# Side-chain swaps in a minibinder against a Pseudonocardia anti-anti-sigma factor

The target was an anti-anti-sigma factor from Pseudonocardia.

Target sequence: MPESSRLPDPGRPSGRGVRLRVTHLHPRPDVAVVAPVGEMDSVGAPAVADRVRELVGCCECLVLDMRRVTFLDAGGIHALLDGARAARAVTTRLLVVGLDPAFHRVLRICGVESELTLTGVADGERAAGVPLPAPDDDLPDTDPPETDLPETKRPDTDRPVAGA

Starting minibinder: SLKDSFYSLLAFAVLYFKKNKLSKKSKEELKKKLIEKFQDINASSKDFKVHEEDVTEFIDDLFEEAEQ

Folding the sequences together gives this model.
């Protein structure tokens, strides 16, 4: 079963299902880099948390490269906090690198910024002692949320309720 | 939870302001919705208090970024 990974569908058309890819690599034996791409919400974020938990016992530093995360809600925040907790439990250093400044402000308002080590790309590379791969910027998948904003229309749009 | 709903609404606000060219009316409606949710949280929660000025600042910054 050589992985017909192509099975999953090349465009993932259906709604807000799984809109997140997670890649990882080990640029050095003691450093792991996890790079989510897309939306970290209650659907996608668990995969990030799982990958982090798998890796924290195997490295001294884990870089969570957030440069290609386009959406971060409560589910994503919980996954970040779970990852930070797992890393602290085994004394692995978790660096959250390249998070969009607007989402950084969300973390600040929510009072959880201090639970994380948040850096820009250059500082993260210096702290981890490895260069980070260039992002694949021809893959912006930034449009799907716009067509799938049922939560923004959550005010009962799907309950057209003509007076019921 | 109410706290999680608020987190997600902030995240939605970021996404919407950065990706959409919202009319001024739609931006004001979203701002109003965010402030109402913030007030609900502060009235309902003992463990999670959000300062209204932080929310107002966040929203105003998003408006400024979206305009330019």
């Amino acid at each position: 079963m050589p992985e017909s990974s192509r099975l999953p569908d090349p465009g993932r058309p259906s709604g807000r299902g799984v809109r997140l890819r997670v890649t990882h690599l080990h640029p050095r034996p003691d450093v792991a880099v996890v790079a989510p791409v897309g939306e970290m919400d209650s659907v996608g974020a668990p995969a990030v948390a799982d990958r982090v938990r798998e890796l924290v016992g195997c490295c001294e530093c884990l870089v969570l490269d957030m440069r290609r995360v386009t959406f971060l809600d409560a589910g994503g925040i919980h996954a970040l906090l779970d990852g930070a907790r797992a890393a602290r439990a085994v004394t692995t250093r978790l660096l959250v690198v390249g998070l969009d400044p607007a989402f950084h402000r969300v973390l600040r308002i929510c009072g959880v910024e201090s639970e994380l080590t948040l850096t820009g790309v250059a500082d993260g590379e210096r702290a981890a002692g490895v260069p980070l791969p260039a992002p694949d910027d021809d893959l912006p998948d930034t449009d799907p949320p716009e067509t799938d904003l049922p939560e923004t229309k959550r005010p009962d749009t799907d309950r057209p309720v003509a007076g019921a | 939870s109410l706290k999680d709903s608020f987190y997600s609404l902030l995240a939605f606000a970021v996404l919407y302001f950065k990706k959409n060219k919202l009319s001024k009316k739609s931006k004001e409606e979203l701002k109003k919705k965010l402030i109402e949710k913030f007030q609900d949280i502060n009235a309902s929660s003992k463990d999670f208090k959000v300062h209204e000025e932080d929310v107002t600042e966040f929203i105003d910054d998003l408006f400024e970024e979206a305009e330019q």

All structures and effects on binding were computed, and none was measured.

## Helix 1 and the neighboring loop and helix 3 positions

Carrying V14M, V50I and E65L, the binder was predicted to be weaker than the starting design. Binder Val14, on helix 1, had rested against target Ala102 and Phe103, loop residue Val50 had grazed target Ile109, and Glu65, on helix 3, had paired with target Arg105. The mutant could not be placed reliably, leaving the responsible swap unknown.

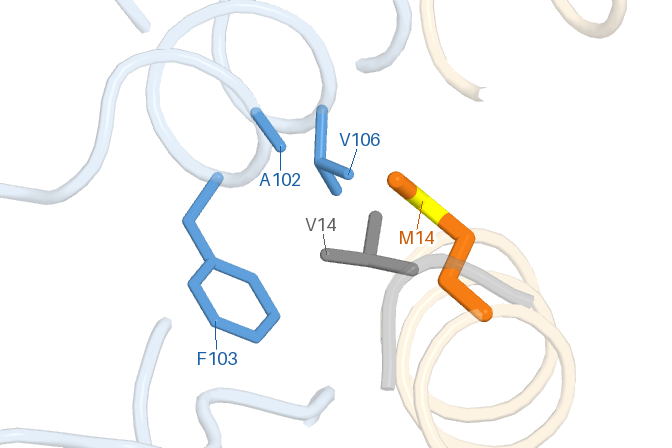
V14M on the starting pose, with the old side chain gray, the new one orange, and target Ala102, Phe103 and Val106 blue. In every panel, a dashed line is a polar contact in that particular model; the text follows the consensus of the predictions, so the two can differ.

Following A11H and V14M, the binder was expected to bind far less tightly than the start. Binder Ala11 had sat against target Phe71 and Asp73. Both swaps enlarged small interface residues, so crowding may explain why no dependable binding mode emerged.

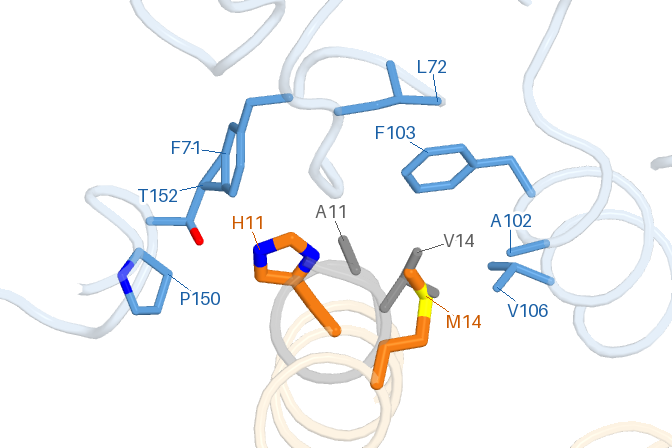
A11H and V14M with target Phe71, Leu72, Ala102 and Phe103.

The helix 1 swaps Y7Q and F12R weakened predicted binding. Binder Tyr7 had covered target Ala74, Ile77 and Cys110, while Phe12 had brushed target Phe71. Trading two rings for polar side chains may have cost nonpolar contact, but the mutant's placement was uncertain.

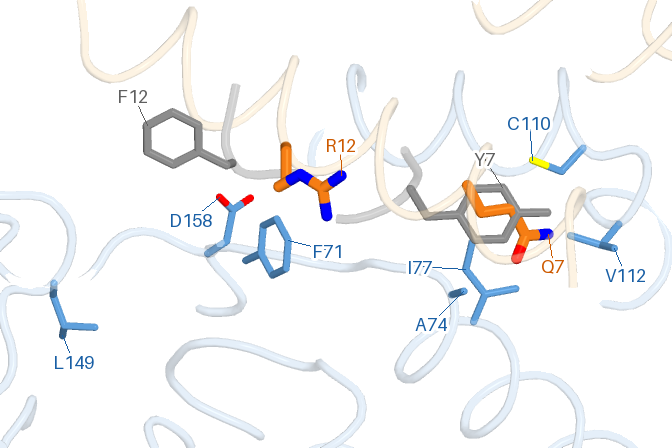
Y7Q and F12R with target Phe71, Ala74, Ile77 and Cys110.

For the binder carrying A11K, V14L and D54G, modelled association was strongly disfavored relative to the start. No convincing complex formed. Binder positions 11 and 14 had again grown, and glycine in place of Asp54, which had only skimmed target Ile109, may have loosened helix 3.

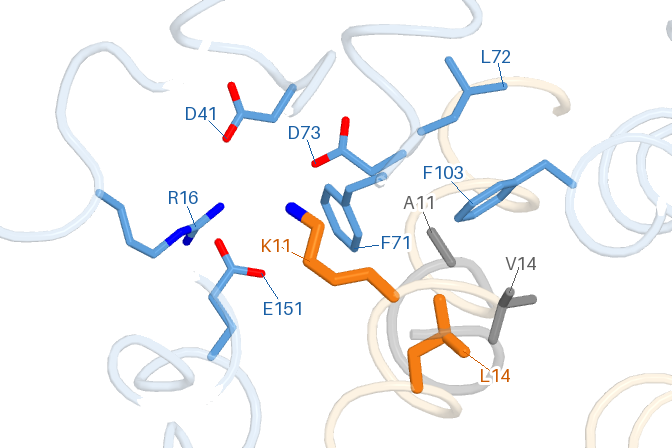
A11K and V14L on the starting pose, with target Phe71, Asp73 and Phe103.

Following Y7I, Y16E and K19Q, predicted binding was essentially unaltered, and the start remained the best design so far. Binder Ile7 kept target Ala74 and Cys110 but lost Ile77, suggesting that a smaller hydrophobic residue could serve here. Binder positions 16 and 19 made no lasting contact before or after. The binder also shifted, and its Asp61 gained a possibly compensating salt bridge to target Arg105.

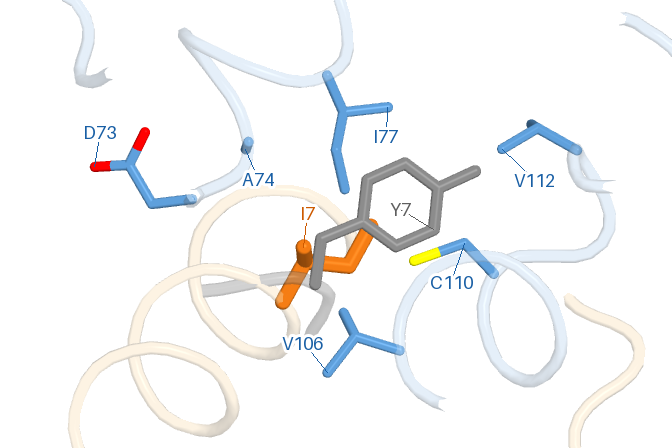
Y7I with target Ala74, Ile77 and Cys110.

Carrying S8P, V14I and V50I, the mutant was predicted to be a far weaker binder than the start. Binder Ser8 had lightly touched target Asp73 and Ala74. Proline lacks the backbone hydrogen that holds a helix together, making it a plausible culprit, though there was no reliable structure to support this.

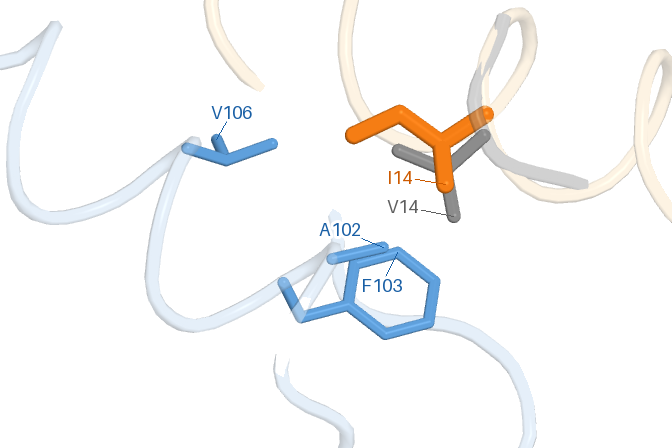
V14I on the starting pose, with target Ala102, Phe103 and Val106.

Following K19R, K33D and E65I, the binder was expected to bind less tightly, and its position was unresolved. Binder Lys19 and, on helix 2, Lys33 had made no steady contact. Removing the salt bridge from binder Glu65 to target Arg105 was therefore the most direct explanation, although an effect on the fold remained possible.

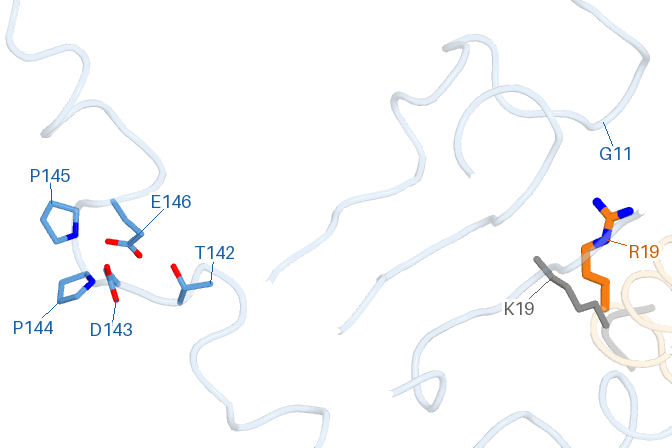
K19R with target Gly11 and the stretch from Thr142 to Glu146.

The conservative swaps S8N and E57D strengthened predicted binding, and this mutant became the best design so far. Binder Asn8, longer than serine, formed a hydrogen bond to the backbone of target Ala74. Binder Asp57 just reached target Arg105, where Glu57 had lacked a stable partner. As the binder shifted, its Asp61 replaced Glu65 in the salt bridge to Arg105. The hydrogen bond plausibly helped, but neither swap was tested alone.

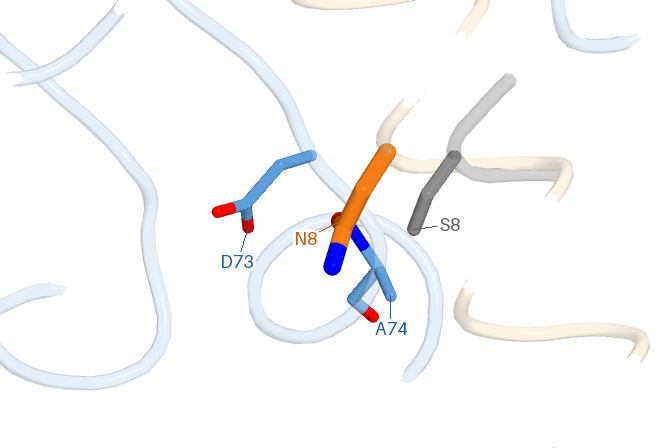
S8N with target Asp73 and Ala74.

## The helix 1 face along target Phe71, Ala74 and Val106

For the binder carrying L10E and F12S on top of S8N and E57D, modelled association was strongly disfavored. Binder Leu10 had lain against target Val106 and Ile109, and Phe12 had by now settled on target Phe71. The mutant lacked a clear binding mode, perhaps because it put a charge on a nonpolar patch while also removing a ring.

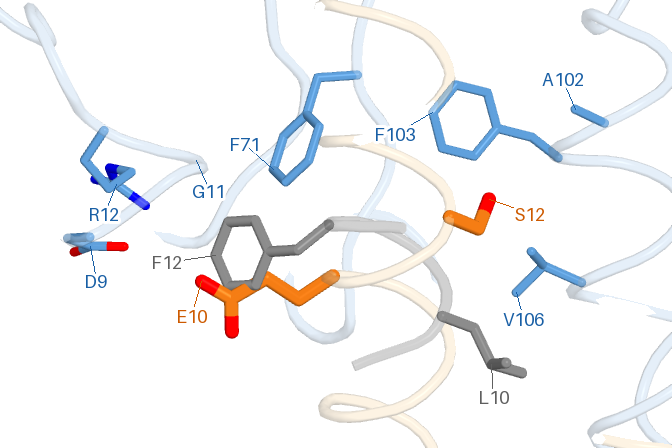
L10E and F12S on the earlier design's pose, with target Phe71, Phe103 and Val106.

Following V14L alone, predicted binding was greatly reduced, with no trustworthy placement. Leucine is hydrophobic too, but branches farther from the backbone than valine. The site at target Ala102 and Phe103 therefore appeared to select for shape.

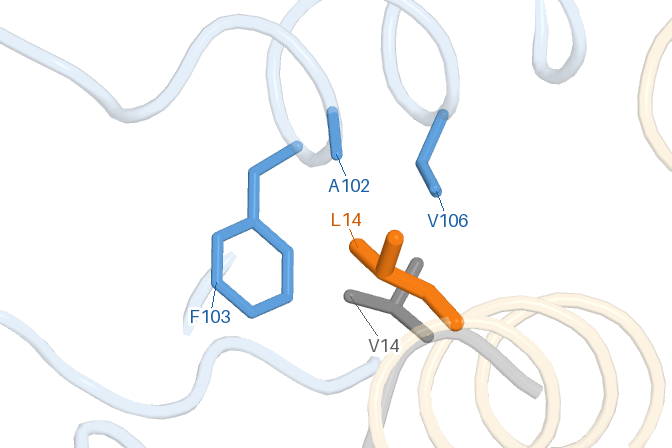
V14L with target Ala102, Phe103 and Val106.

Carrying V14R and K19M, the binder was computed to be far weaker than the best design so far. Binder Lys19 had only grazed target Pro13. Although the complex was unresolved, a long, charged arginine in valine's nonpolar site seemed the likelier cause.

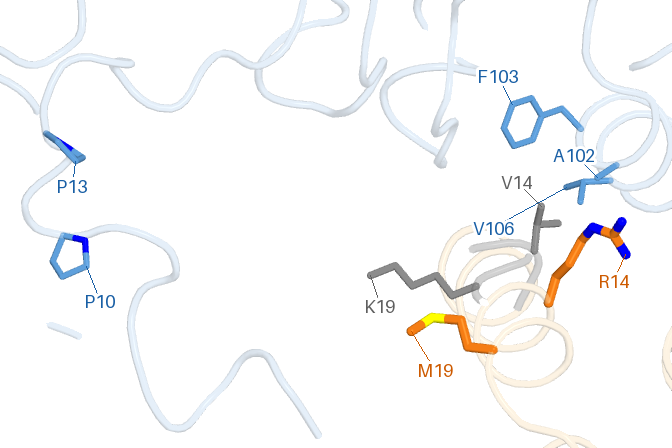
V14R and K19M with target Pro13, Ala102 and Phe103.

Following D4N, N8H and Y16M, the binder was expected to bind much less tightly. Binder Asp4 had touched target Ala74 and hydrogen-bonded to His78, Asn8 had held the Ala74 backbone, and Tyr16 had brushed target Pro8 and Asp9. Histidine may have fitted the Asn8 site poorly, but no dependable structure showed this.

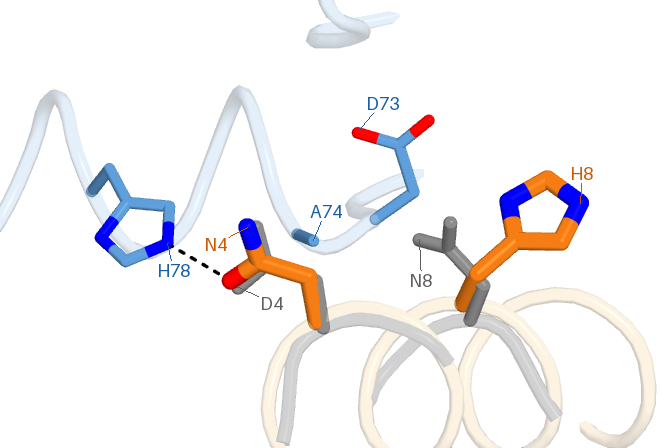
D4N and N8H with target Asp73, Ala74 and His78.

The enlarging swaps N8K, A11H and K19W sharply weakened predicted binding. They removed the binder's hydrogen-bonding asparagine, added bulk facing target Phe71 and Asp73, and put a large ring near target Pro13. Like the earlier mutants that enlarged binder Ala11, this one found no convincing fit.

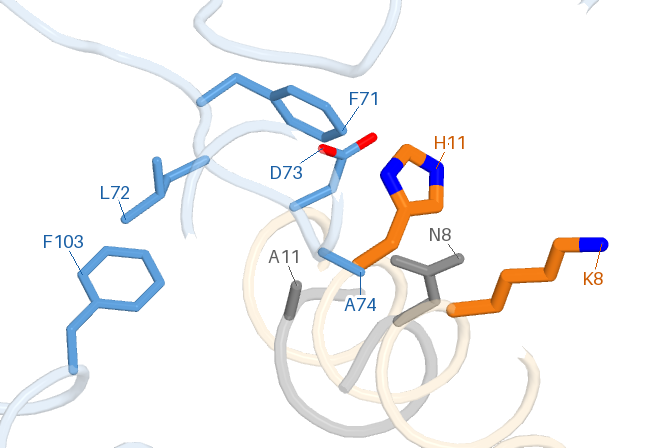
A11H and N8K with target Phe71, Asp73 and Ala74.

For the binder carrying Y7I and V14I, modelled association was on par with the best design so far, and neither swap was kept. Binder Ile7 again gave up target Ile77, while Ile14 retained target Ala102 and Phe103. Isoleucine branches next to the backbone as valine does, which may explain why it was tolerated here when leucine was not. The binder shifted, bringing its Asn8 against target Asp73 and its Phe6 off target Ile109 and Cys110.

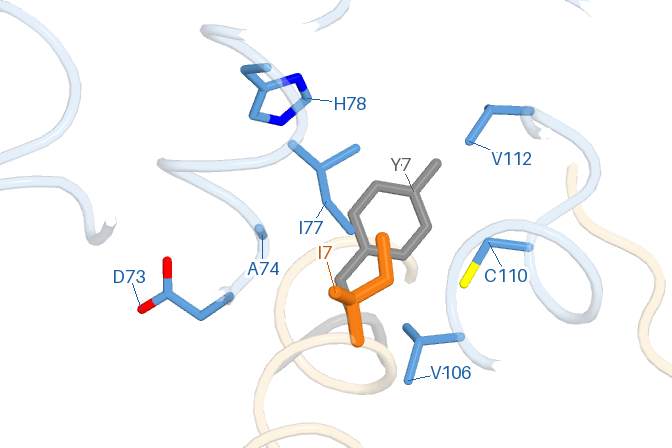
Y7I with target Ala74, Ile77 and Cys110.

## The surface around target Ile109

Following N8Q, F12Y and F58Y, predicted binding was greatly reduced. Binder Phe58, on helix 3, had lain across target Arg105, Val106 and Ile109. A hydroxyl there or beside target Phe71 could have been costly to bury, and glutamine could have overshot the Ala74 backbone. The uncertain complex did not distinguish these possibilities.

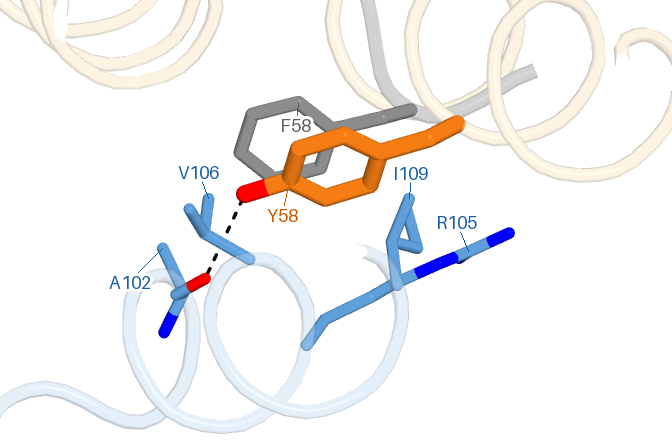
F58Y with target Arg105, Val106 and Ile109.

Carrying L10Y alone, the binder was predicted to be far weaker and could not be positioned reliably. Binder Leu10 had fitted against target Val106 and Ile109, where a rigid ring with a polar tip was probably too large.

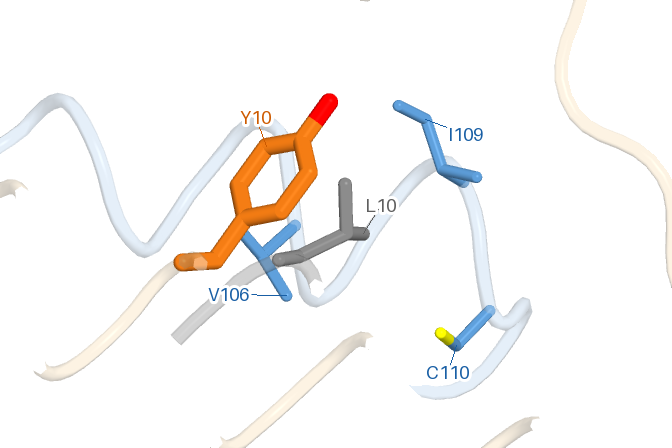
L10Y with target Val106, Ile109 and Cys110.

Following F6Y and D54S, the binder was expected to bind less tightly. Binder Phe6 had pressed against target Ile109 and Cys110, which Tyr6 only skimmed, while position 54 kept its marginal contact with Ile109. Looser packing may have contributed, but the Y7I and V14I mutant had lost those contacts without a net cost, so the explanation was incomplete.

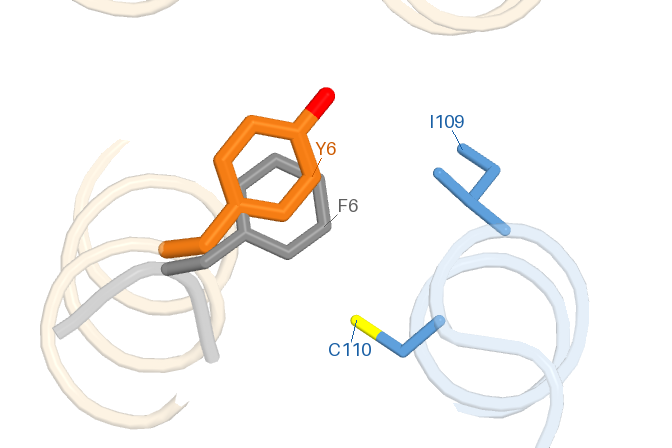
F6Y with target Ile109 and Cys110.

## The two ends of helix 1

The helix and loop swaps L15R, K18R and V50I strengthened predicted binding, and all were carried forward. Binder Arg15 kept leucine's contact with target Phe71 and added a salt bridge to Glu39, as suits a long hydrocarbon stem with a charged tip. Binder Arg18 preserved the salt bridge to target Asp100, and Ile50 packed against target Ile109 as Val50 had come to do. The new charge pair was the likeliest contributor, though it was not isolated.

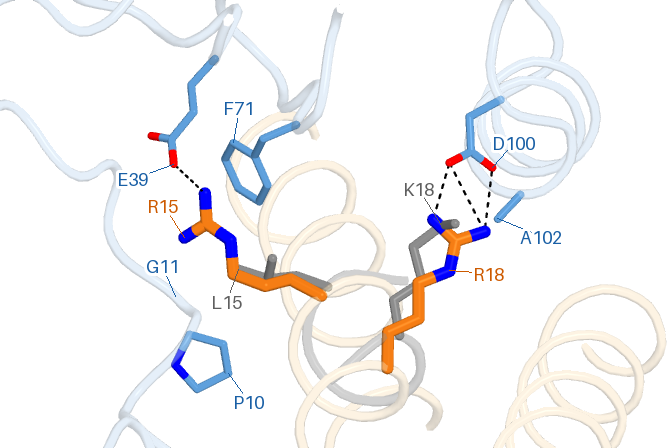
L15R and K18R with target Glu39, Phe71 and Asp100.

For the binder carrying D4V, modelled association was favored over the best design so far, and the swap was kept. Binder Val4 stayed against target Ala74 but gave up the hydrogen bond to His78, while binder Phe48, in the loop, gained contact with target Gly111. A nonpolar side chain may be cheaper than aspartate to bury against alanine.

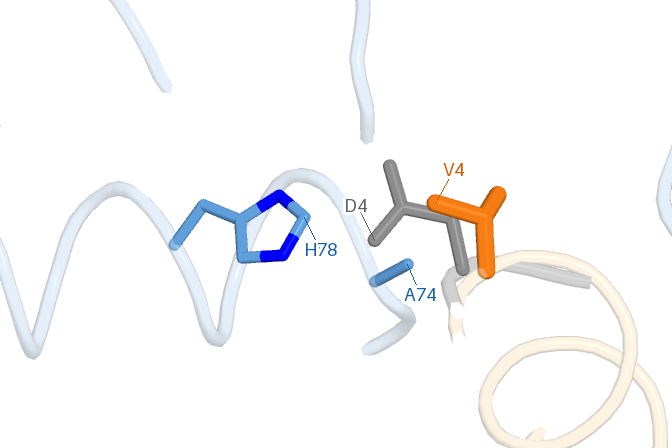
D4V with target Ala74 and His78.

## The whole interface

The overall best design combined D4V, S8N, L15R, K18R, V50I and E57D. It was predicted to bind far better than the start, with a confidently modelled interface.

Final minibinder: SLKVSFYNLLAFAVRYFRKNKLSKKSKEELKKKLIEKFQDINASSKDFKIHEEDVTDFIDDLFEEAEQ

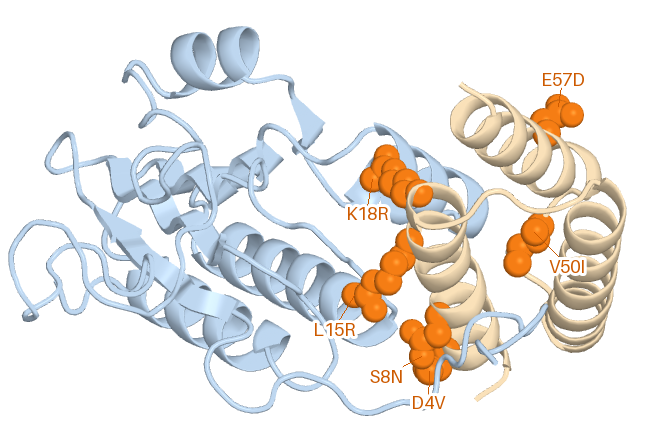
The final complex, with the target pale blue, the binder pale orange, and side chains that differ from the start as orange spheres.

The predictions favored a closely fitted nonpolar core on binder helix 1: Leu10 against target Val106, a small Ala11 against target Phe71 and Asp73, and valine, or perhaps isoleucine, at position 14 against target Ala102 and Phe103. Binder Phe6 and Phe58 covered the surface around target Ile109, and position 7 accepted tyrosine or isoleucine. Valine was preferred to aspartate at position 4, the only gain traced to a single swap.

Around this core, the favored designs matched the target's polar groups: binder Asn8 to the Ala74 backbone, Arg15 to target Glu39, a basic residue at 18 to target Asp100, and a helix 3 acid to target Arg105. Binder Arg15 also lay near target Arg19, a possible source of repulsion.

The predictions argued most clearly against leucine at binder position 14 and tyrosine at 10. Combined swaps also cautioned against enlarging Ala11, charging the core, putting proline in helix 1, replacing Asn8 with larger residues, and turning the contacting phenylalanines into tyrosines.